Engineer: The target is the ribonuclease P protein component from Spirochaetota: MKRSLTRKERLKTREDISRVFSSSAKVSCTGAKLVYNENMLEFNRFAVTLVRKYGNAVIRNRSKRIVREIYRNLKFNISKGYDMVIVLYPGNYSYSQRLEQFSYLLKKADLLITSH

The starting binder is an antibody Fv: VH: EVQLLESGGGLVQPGGSLRLSCAASGFTKDLRMESWVRQAPGKGLEWVSSIFRNTDAEYYADSVKGRFTISRDNSKNTLYLQMNSLRAEDTAVYYCARWTFDDSEDPEYRFVWGQGTTVTVSS VL: QAVLTQPASLSASPGASASLTCTLRSGINVGDHSVYWYQQKPGSPPQYLLRYSYDESKQQGSGVPSRFSGSKDASANAGILLISGLQSEDEADYYCMIFDNNILVFGGGTKLTVL

Predicted complex (target, then binder):
Amino acid sequence: MKRSLTRKERLKTREDISRVFSSSAKVSCTGAKLVYNENMLEFNRFAVTLVRKYGNAVIRNRSKRIVREIYRNLKFNISKGYDMVIVLYPGNYSYSQRLEQFSYLLKKADLLITSH
Amino acid sequence: EVQLLESGGGLVQPGGSLRLSCAASGFTKDLRMESWVRQAPGKGLEWVSSIFRNTDAEYYADSVKGRFTISRDNSKNTLYLQMNSLRAEDTAVYYCARWTFDDSEDPEYRFVWGQGTTVTVSS
Amino acid sequence: QAVLTQPASLSASPGASASLTCTLRSGINVGDHSVYWYQQKPGSPPQYLLRYSYDESKQQGSGVPSRFSGSKDASANAGILLISGLQSEDEADYYCMIFDNNILVFGGGTKLTVL
């Protein structure tokens, strides 16, 4: 199973990310929010964003890196055809805590599949 | 295979209203999106509106935004298009479509079209 | 600035091949989209022909002959429908379609005449 995140699987442009926020369903938990929309592609696209005043550059970059790694490990268990933005709130969360948050949000959005 | 049957077309004056229905004759597995597409006489296909199954997000072509409303009734397995403030340029055959997505290792979108219902807007 | 551009008409002889193009506008890369093709004969609704994304991700519509095939020309930013061994019943209007984010976009259609 290929775990790398290809260029086409990334939400890159401000326009694309803004589009996901403007017409999307969302689910929340303590520490994070998932905003998502159907994209009608044969693959998912993903972005991590952080709230304002999240923390310094080191904390921000570490948090993004952790969540991107979690996504790489989960992506084959996520229903295809969705654009997803995860919004992070500060709280000094560990890898396992962020994994729990992301998994909960995916399940609550009915995007997590038990087998692929 | 599921079949789609449109109804509710007819002759209407400019400024009038019509409601189109699209009844589905069976369960559609892995339904992702339902759409209305129209074709004016002698013209090409034009997307009108879509509604997504999982998010309930609604999208409209600029030419109909503010005048048309897409909706569905899951208990009746029926898609609707409420058309208000109709104009002569809305004259067309209106098709409904269902789009499915096989979320397997070879993912693909498939669709079913209805037979169409004719809307004529004239004085 | 139409999103998809198709030539209005194309003529070809029986037994020959026809290559129908569907060009995406600047800013939309054909490599990022599946291109869907539909055939429409007068008085009938459109019929699905095929989808082409790339060689390992393509689909032929049910009952569609193998002489219909899809491809892409990346340098022209275009989807291609190739019809080989043209028959008189292939005379029809041909539409391409893509999903652009959350909406459907159709080309203007090409009228294929077989003479």

How does it sit?

Analyst: It has no reliable predicted placement on the target. Every structure and binding verdict here comes from computation rather than experiment. Numbering runs sequentially along each chain, not by an antibody scheme, and binder residues are marked VH or VL.

Engineer: Is VH R32H, in CDR-H1, expected to enhance or reduce affinity?

Analyst: It is expected to reduce it. Histidine is shorter than arginine and mostly neutral, but neither design is placed well enough to show why that matters.

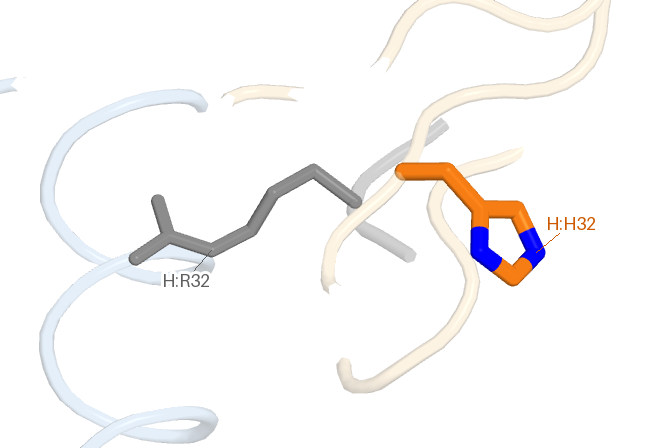
VH R32H, with the old binder overlaid on the new pose, the old side chain gray and the new orange; target residues, otherwise blue, are too distant to appear. In every panel, a dashed line is a polar contact in that particular model; the discussion ignores those that don't recur across predictions.

Engineer: Does VH Y109L, in CDR-H3, improve affinity?

Analyst: No, predicted affinity drops. An aromatic ring gives way to a smaller aliphatic group, and the placement stays uncertain.

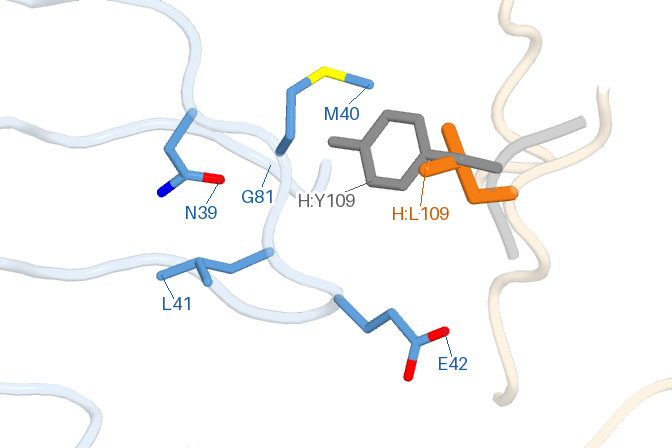
VH Y109L near target Met40, Leu41 and Glu42.

Engineer: Is binding impaired by VH F52W in CDR-H2 with VH F101I, D103L and E105R in CDR-H3?

Analyst: Yes, modelled binding is impaired. CDR-H3 becomes less acidic, but no dependable contacts emerge to explain the result.

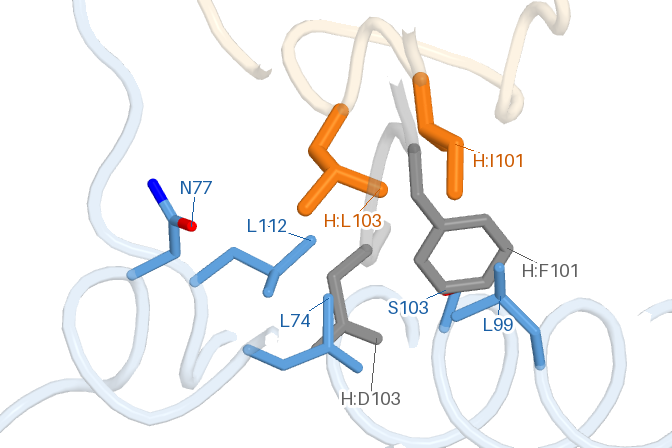
VH D103L and F101I, with the old binder overlaid on the new pose, near target Leu74, Asn77 and Leu99.

Engineer: What happens to affinity with VL F99D and N101R, in CDR-L3?

Analyst: Predicted affinity falls. Two neutral side chains become charged, and the pose remains unresolved.

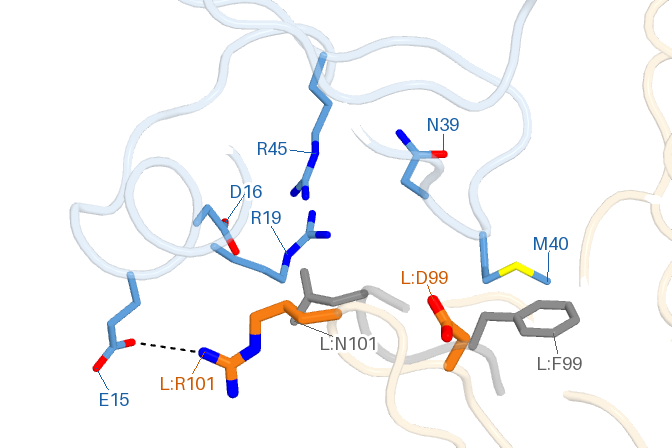
VL F99D and N101R near target Arg19, Met40 and Arg45.

Engineer: How does VH F52I affect recognition?

Analyst: Predicted recognition suffers when a branched side chain replaces the ring, again without a clear pose. The start remains the best design so far.

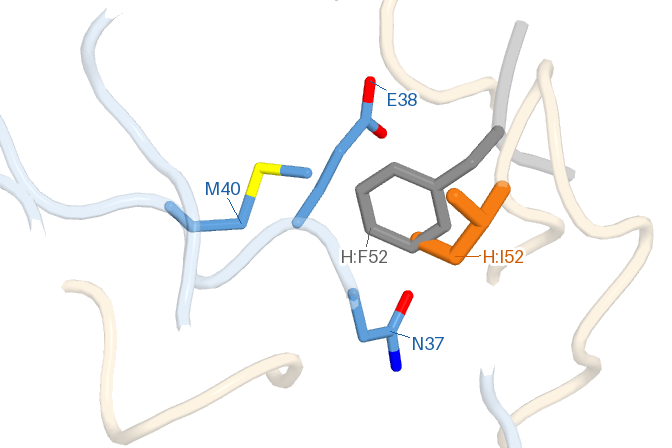
VH F52I near target Asn37, Glu38 and Met40.

Engineer: Should VL H33R, in CDR-L1, enhance or reduce affinity?

Analyst: It is expected to enhance it, and the change is kept. The binder now has a defined pose, although VL Arg33 makes no consistent target contact, so its contacts don't explain the gain.

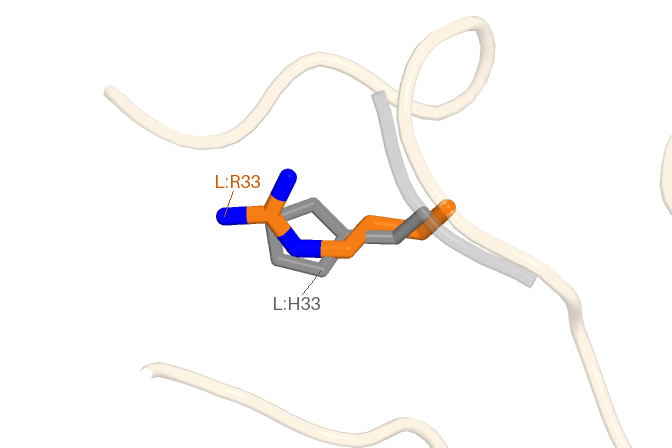
VL H33R, with no target residue close enough to draw.

Engineer: In that pose, VH Phe101 rests against target Glu42 and Lys80, and VL Asn101 touches and hydrogen-bonds to target Arg19. Do VH F101W and VL N101S improve affinity?

Analyst: No, computed affinity drops and the pose becomes uncertain. Tryptophan may be too bulky, or serine too short to reach the arginine.

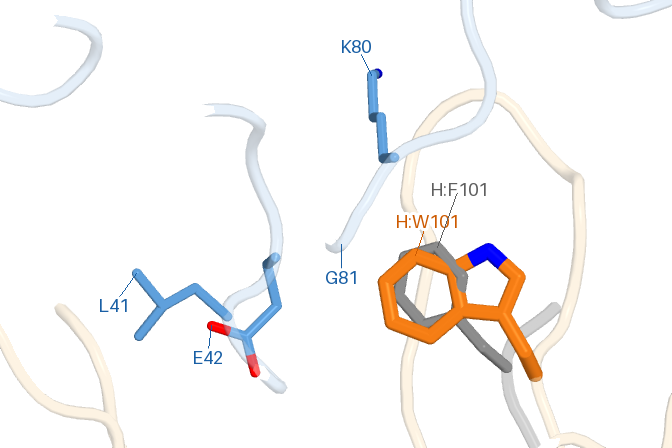
VH F101W near target Leu41, Glu42, Lys80 and Gly81.

Engineer: VH Trp99 lies against target Met40, while VH Ser104 grazes target Lys80. Is binding impaired by VH W99R and S104G?

Analyst: Yes, severely in the prediction, and no clear pose survives. Arginine probably suits the nonpolar methionine poorly, though glycine could also loosen the loop.

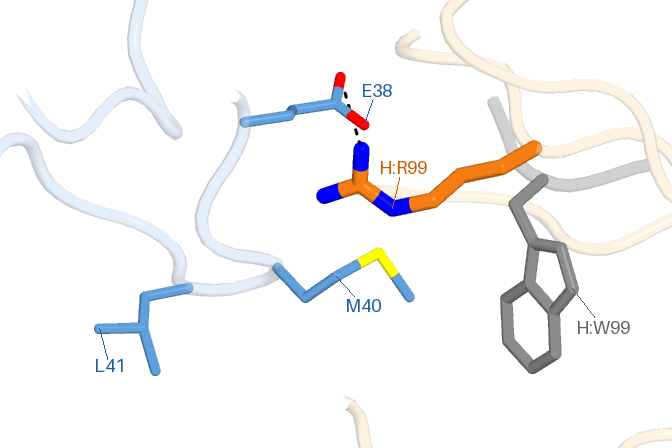
VH W99R near target Glu38, Met40 and Leu41.

Engineer: What happens to affinity with VH N54Y, T55S and D103Y plus VL S34H?

Analyst: Beforehand, VH Asn54 touches target Tyr82, and VH Thr55 nestles against target Ala25, Tyr36 and Glu38, hydrogen-bonding to the last. VH Asp103 salt-bridges target Lys80 and bonds to its backbone, while VL Ser34 hydrogen-bonds to target Glu42. Predicted affinity falls sharply, leaving no reliable placement. The larger rings may disrupt these polar contacts, but no single change can be blamed.

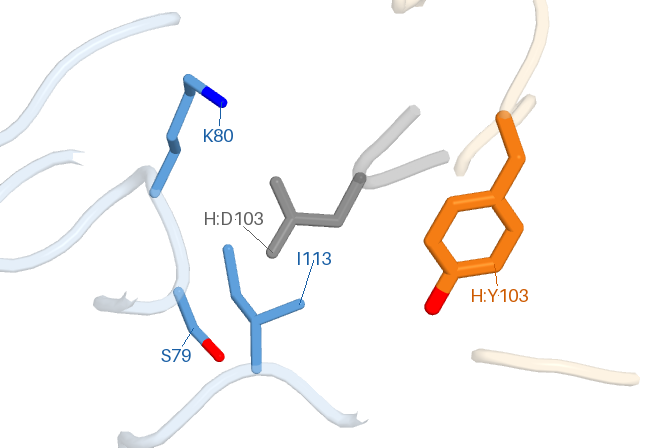
VH D103Y, overlaid on the earlier pose, near target Ser79, Lys80 and Ile113.

Engineer: How do VH F52L, N54H and F101L with VL N102Y affect recognition?

Analyst: VH Phe52 covers target Glu38 and Met40, VL Asn102 hydrogen-bonds to that glutamate's backbone, and VH Asn54 and Phe101 sit as described. Modelled recognition suffers, and the pose is unresolved. Losing both phenylalanine rings could weaken packing, though the changes aren't separated here.

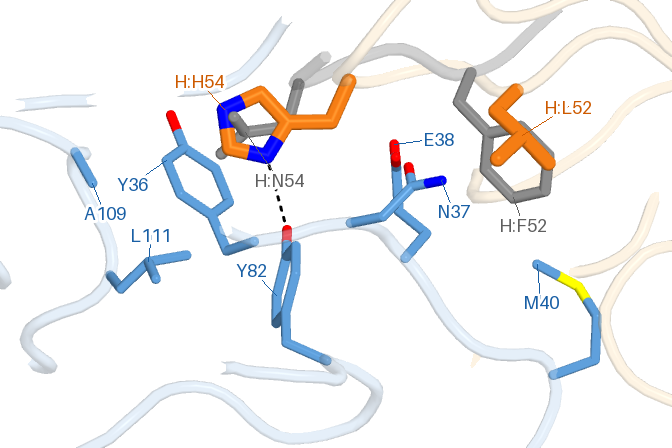
VH N54H and F52L near target Glu38, Met40 and Tyr82.

Engineer: VH Arg32 hydrogen-bonds to the backbone of target Lys80 and leans on target Tyr82. Is VH R32L expected to enhance or reduce affinity?

Analyst: It is expected to reduce it greatly, with no settled pose. Leucine lacks arginine's reach and side-chain hydrogen-bond donors, which probably both matter here.

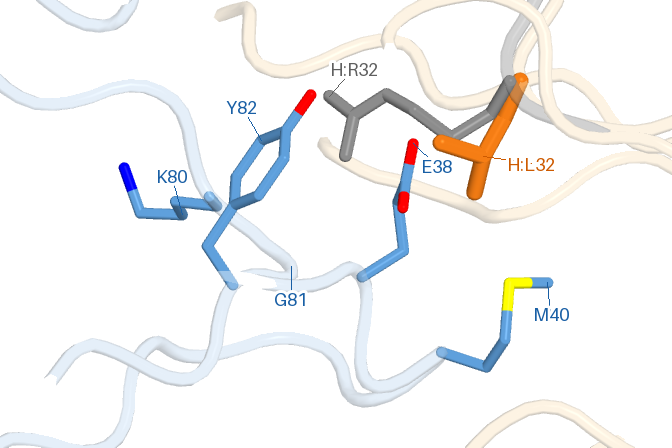
VH R32L near target Glu38, Met40, Lys80 and Tyr82.

Engineer: Do VH F52N, N54I, F101W and D103E improve affinity? The existing residues contact target Glu38, Met40, Glu42, Lys80 and Tyr82.

Analyst: No, predicted affinity drops steeply and the placement is lost. Putting a small polar group beside target Met40 is one plausible cause. The best design so far still carries only VL H33R.

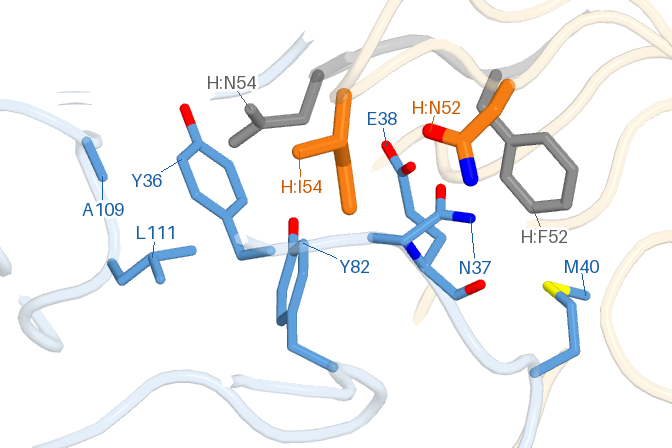
VH N54I and F52N, overlaid on the earlier pose, near target Glu38, Met40 and Tyr82.

Engineer: Is binding impaired by VH N54H, D103L and Y109L with VL N102Y? VH Tyr109 touches target Met40 and Leu41, bonding to the latter's backbone. The other three meet target Tyr82, Lys80 and Glu38, respectively.

Analyst: Not at all; predicted binding is enhanced, and all four are carried forward. VH His54 fits against target Glu38, Tyr82 and Leu111. It hydrogen-bonds to target Tyr82 and the Ala109 backbone, and through its own backbone to Glu38. VL Tyr102 spreads across target Arg19, Asn37, Glu38, Asn39 and Asp83, hydrogen-bonding to the aspartate. Elsewhere, VH Arg32 reaches target Met40, and VL Ser53 and Ser57 bond to target Glu42.

VH Leu103 and Leu109 only brush target Lys80 and Met40, so the salt bridge is dispensable in this combination. The new rings probably compensate by pairing broad packing with hydrogen bonds. Both also appear in an earlier, less favored design, so the accompanying changes matter.

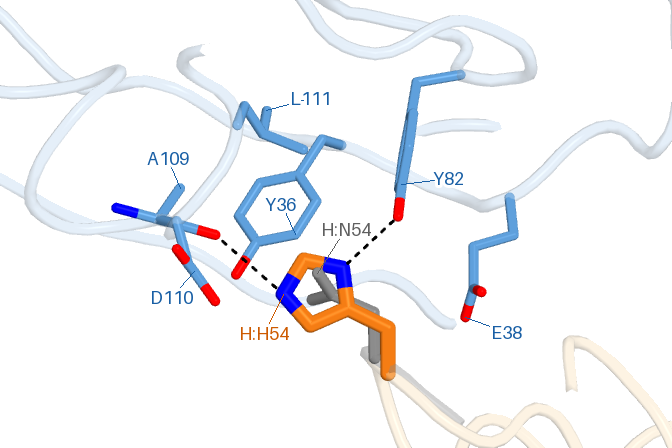
VH N54H near target Glu38, Tyr82, Ala109 and Leu111.

Engineer: VH Ala57 has no lasting target contact, and VL Ser53, in CDR-L2, has that bond to target Glu42. What happens to affinity with VH A57N and VL S53Y?

Analyst: Predicted affinity rises, and both stay. VH Asn57 hydrogen-bonds to target Ser23, Ser24 and Asn37, while VL Tyr53 lies against target Glu42. VL Asp32 and Arg33 now touch target Lys8 and Leu41, respectively, though VL Ser57 loses its bond. An amide both donates and accepts hydrogen bonds, which may suit that polar patch, but either change could drive the gain.

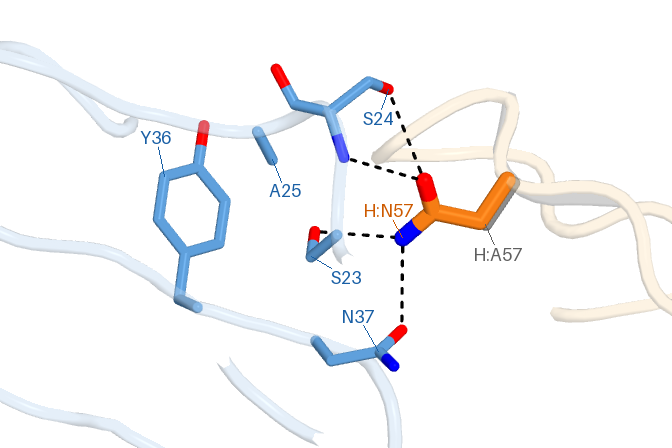
VH A57N near target Ser23, Ser24 and Asn37.

Engineer: VH Phe52 still covers target Glu38 and Met40. How does VH F52L alone affect recognition?

Analyst: Predicted recognition suffers badly and the pose becomes unreliable, so phenylalanine stays. Hydrophobicity alone seems insufficient, since isoleucine also fares worse. A flat ring probably fits this surface better than a branched chain.

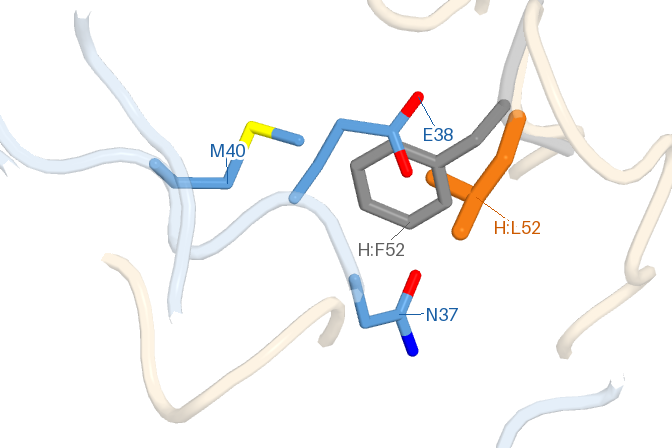
VH F52L near target Asn37, Glu38 and Met40.

Engineer: VH Asp106, in CDR-H3, makes no stable target contact. Is VH D106G expected to enhance or reduce affinity?

Analyst: It is expected to enhance it, and is kept. Glycine makes no stable contact either. Removing a charge or freeing the loop might help, but the contacts offer no explanation.

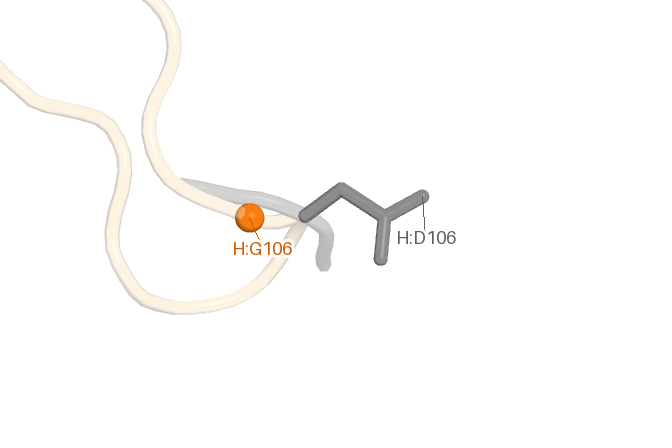
VH D106G, with no target residue close enough to draw.

Engineer: Which design is best overall?

Analyst: The one combining VH N54H, A57N, D103L, D106G and Y109L with VL H33R, S53Y and N102Y: VH: EVQLLESGGGLVQPGGSLRLSCAASGFTKDLRMESWVRQAPGKGLEWVSSIFRHTDNEYYADSVKGRFTISRDNSKNTLYLQMNSLRAEDTAVYYCARWTFDLSEGPELRFVWGQGTTVTVSS VL: QAVLTQPASLSASPGASASLTCTLRSGINVGDRSVYWYQQKPGSPPQYLLRYYYDESKQQGSGVPSRFSGSKDASANAGILLISGLQSEDEADYYCMIFDNYILVFGGGTKLTVL

Its predicted binding is far better than the starting design's, with moderate confidence in the interface.

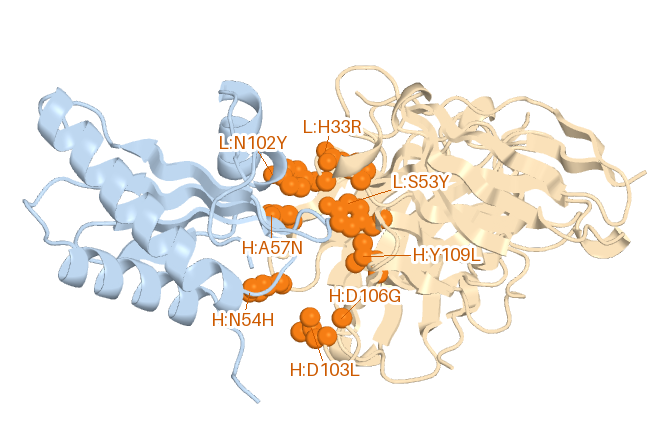
The final complex, with the target pale blue, the binder pale orange and side chains that differ from the start as orange spheres.

Engineer: What does this target want from a binder?

Analyst: The predictions favor nonpolar cover around target Met40, supplied by VH Met33, Phe52, Trp99 and Leu109 and VL Phe99. Single changes most clearly support phenylalanine at VH 52 and arginine at VH 32, which reaches the backbone of target Lys80.

Around that center, they favor rings that also hydrogen-bond: VH His54 by target Tyr82, VL Tyr102 by target Asp83, and VL Tyr53 by target Lys8. Small polar VH Thr55 and Asn57 suit target Ser24, Asn37 and Glu38, while VL Ser34 and Arg51 pair with target Glu42. Support for these comes from contacts or grouped changes only. VL Arg33 and VH Gly106 each help the prediction individually, for unclear reasons.

The predictions disfavor branched aliphatic residues at VH 52, shorter replacements for VH Arg32 and, less certainly, charged replacements for the aromatics around target Met40.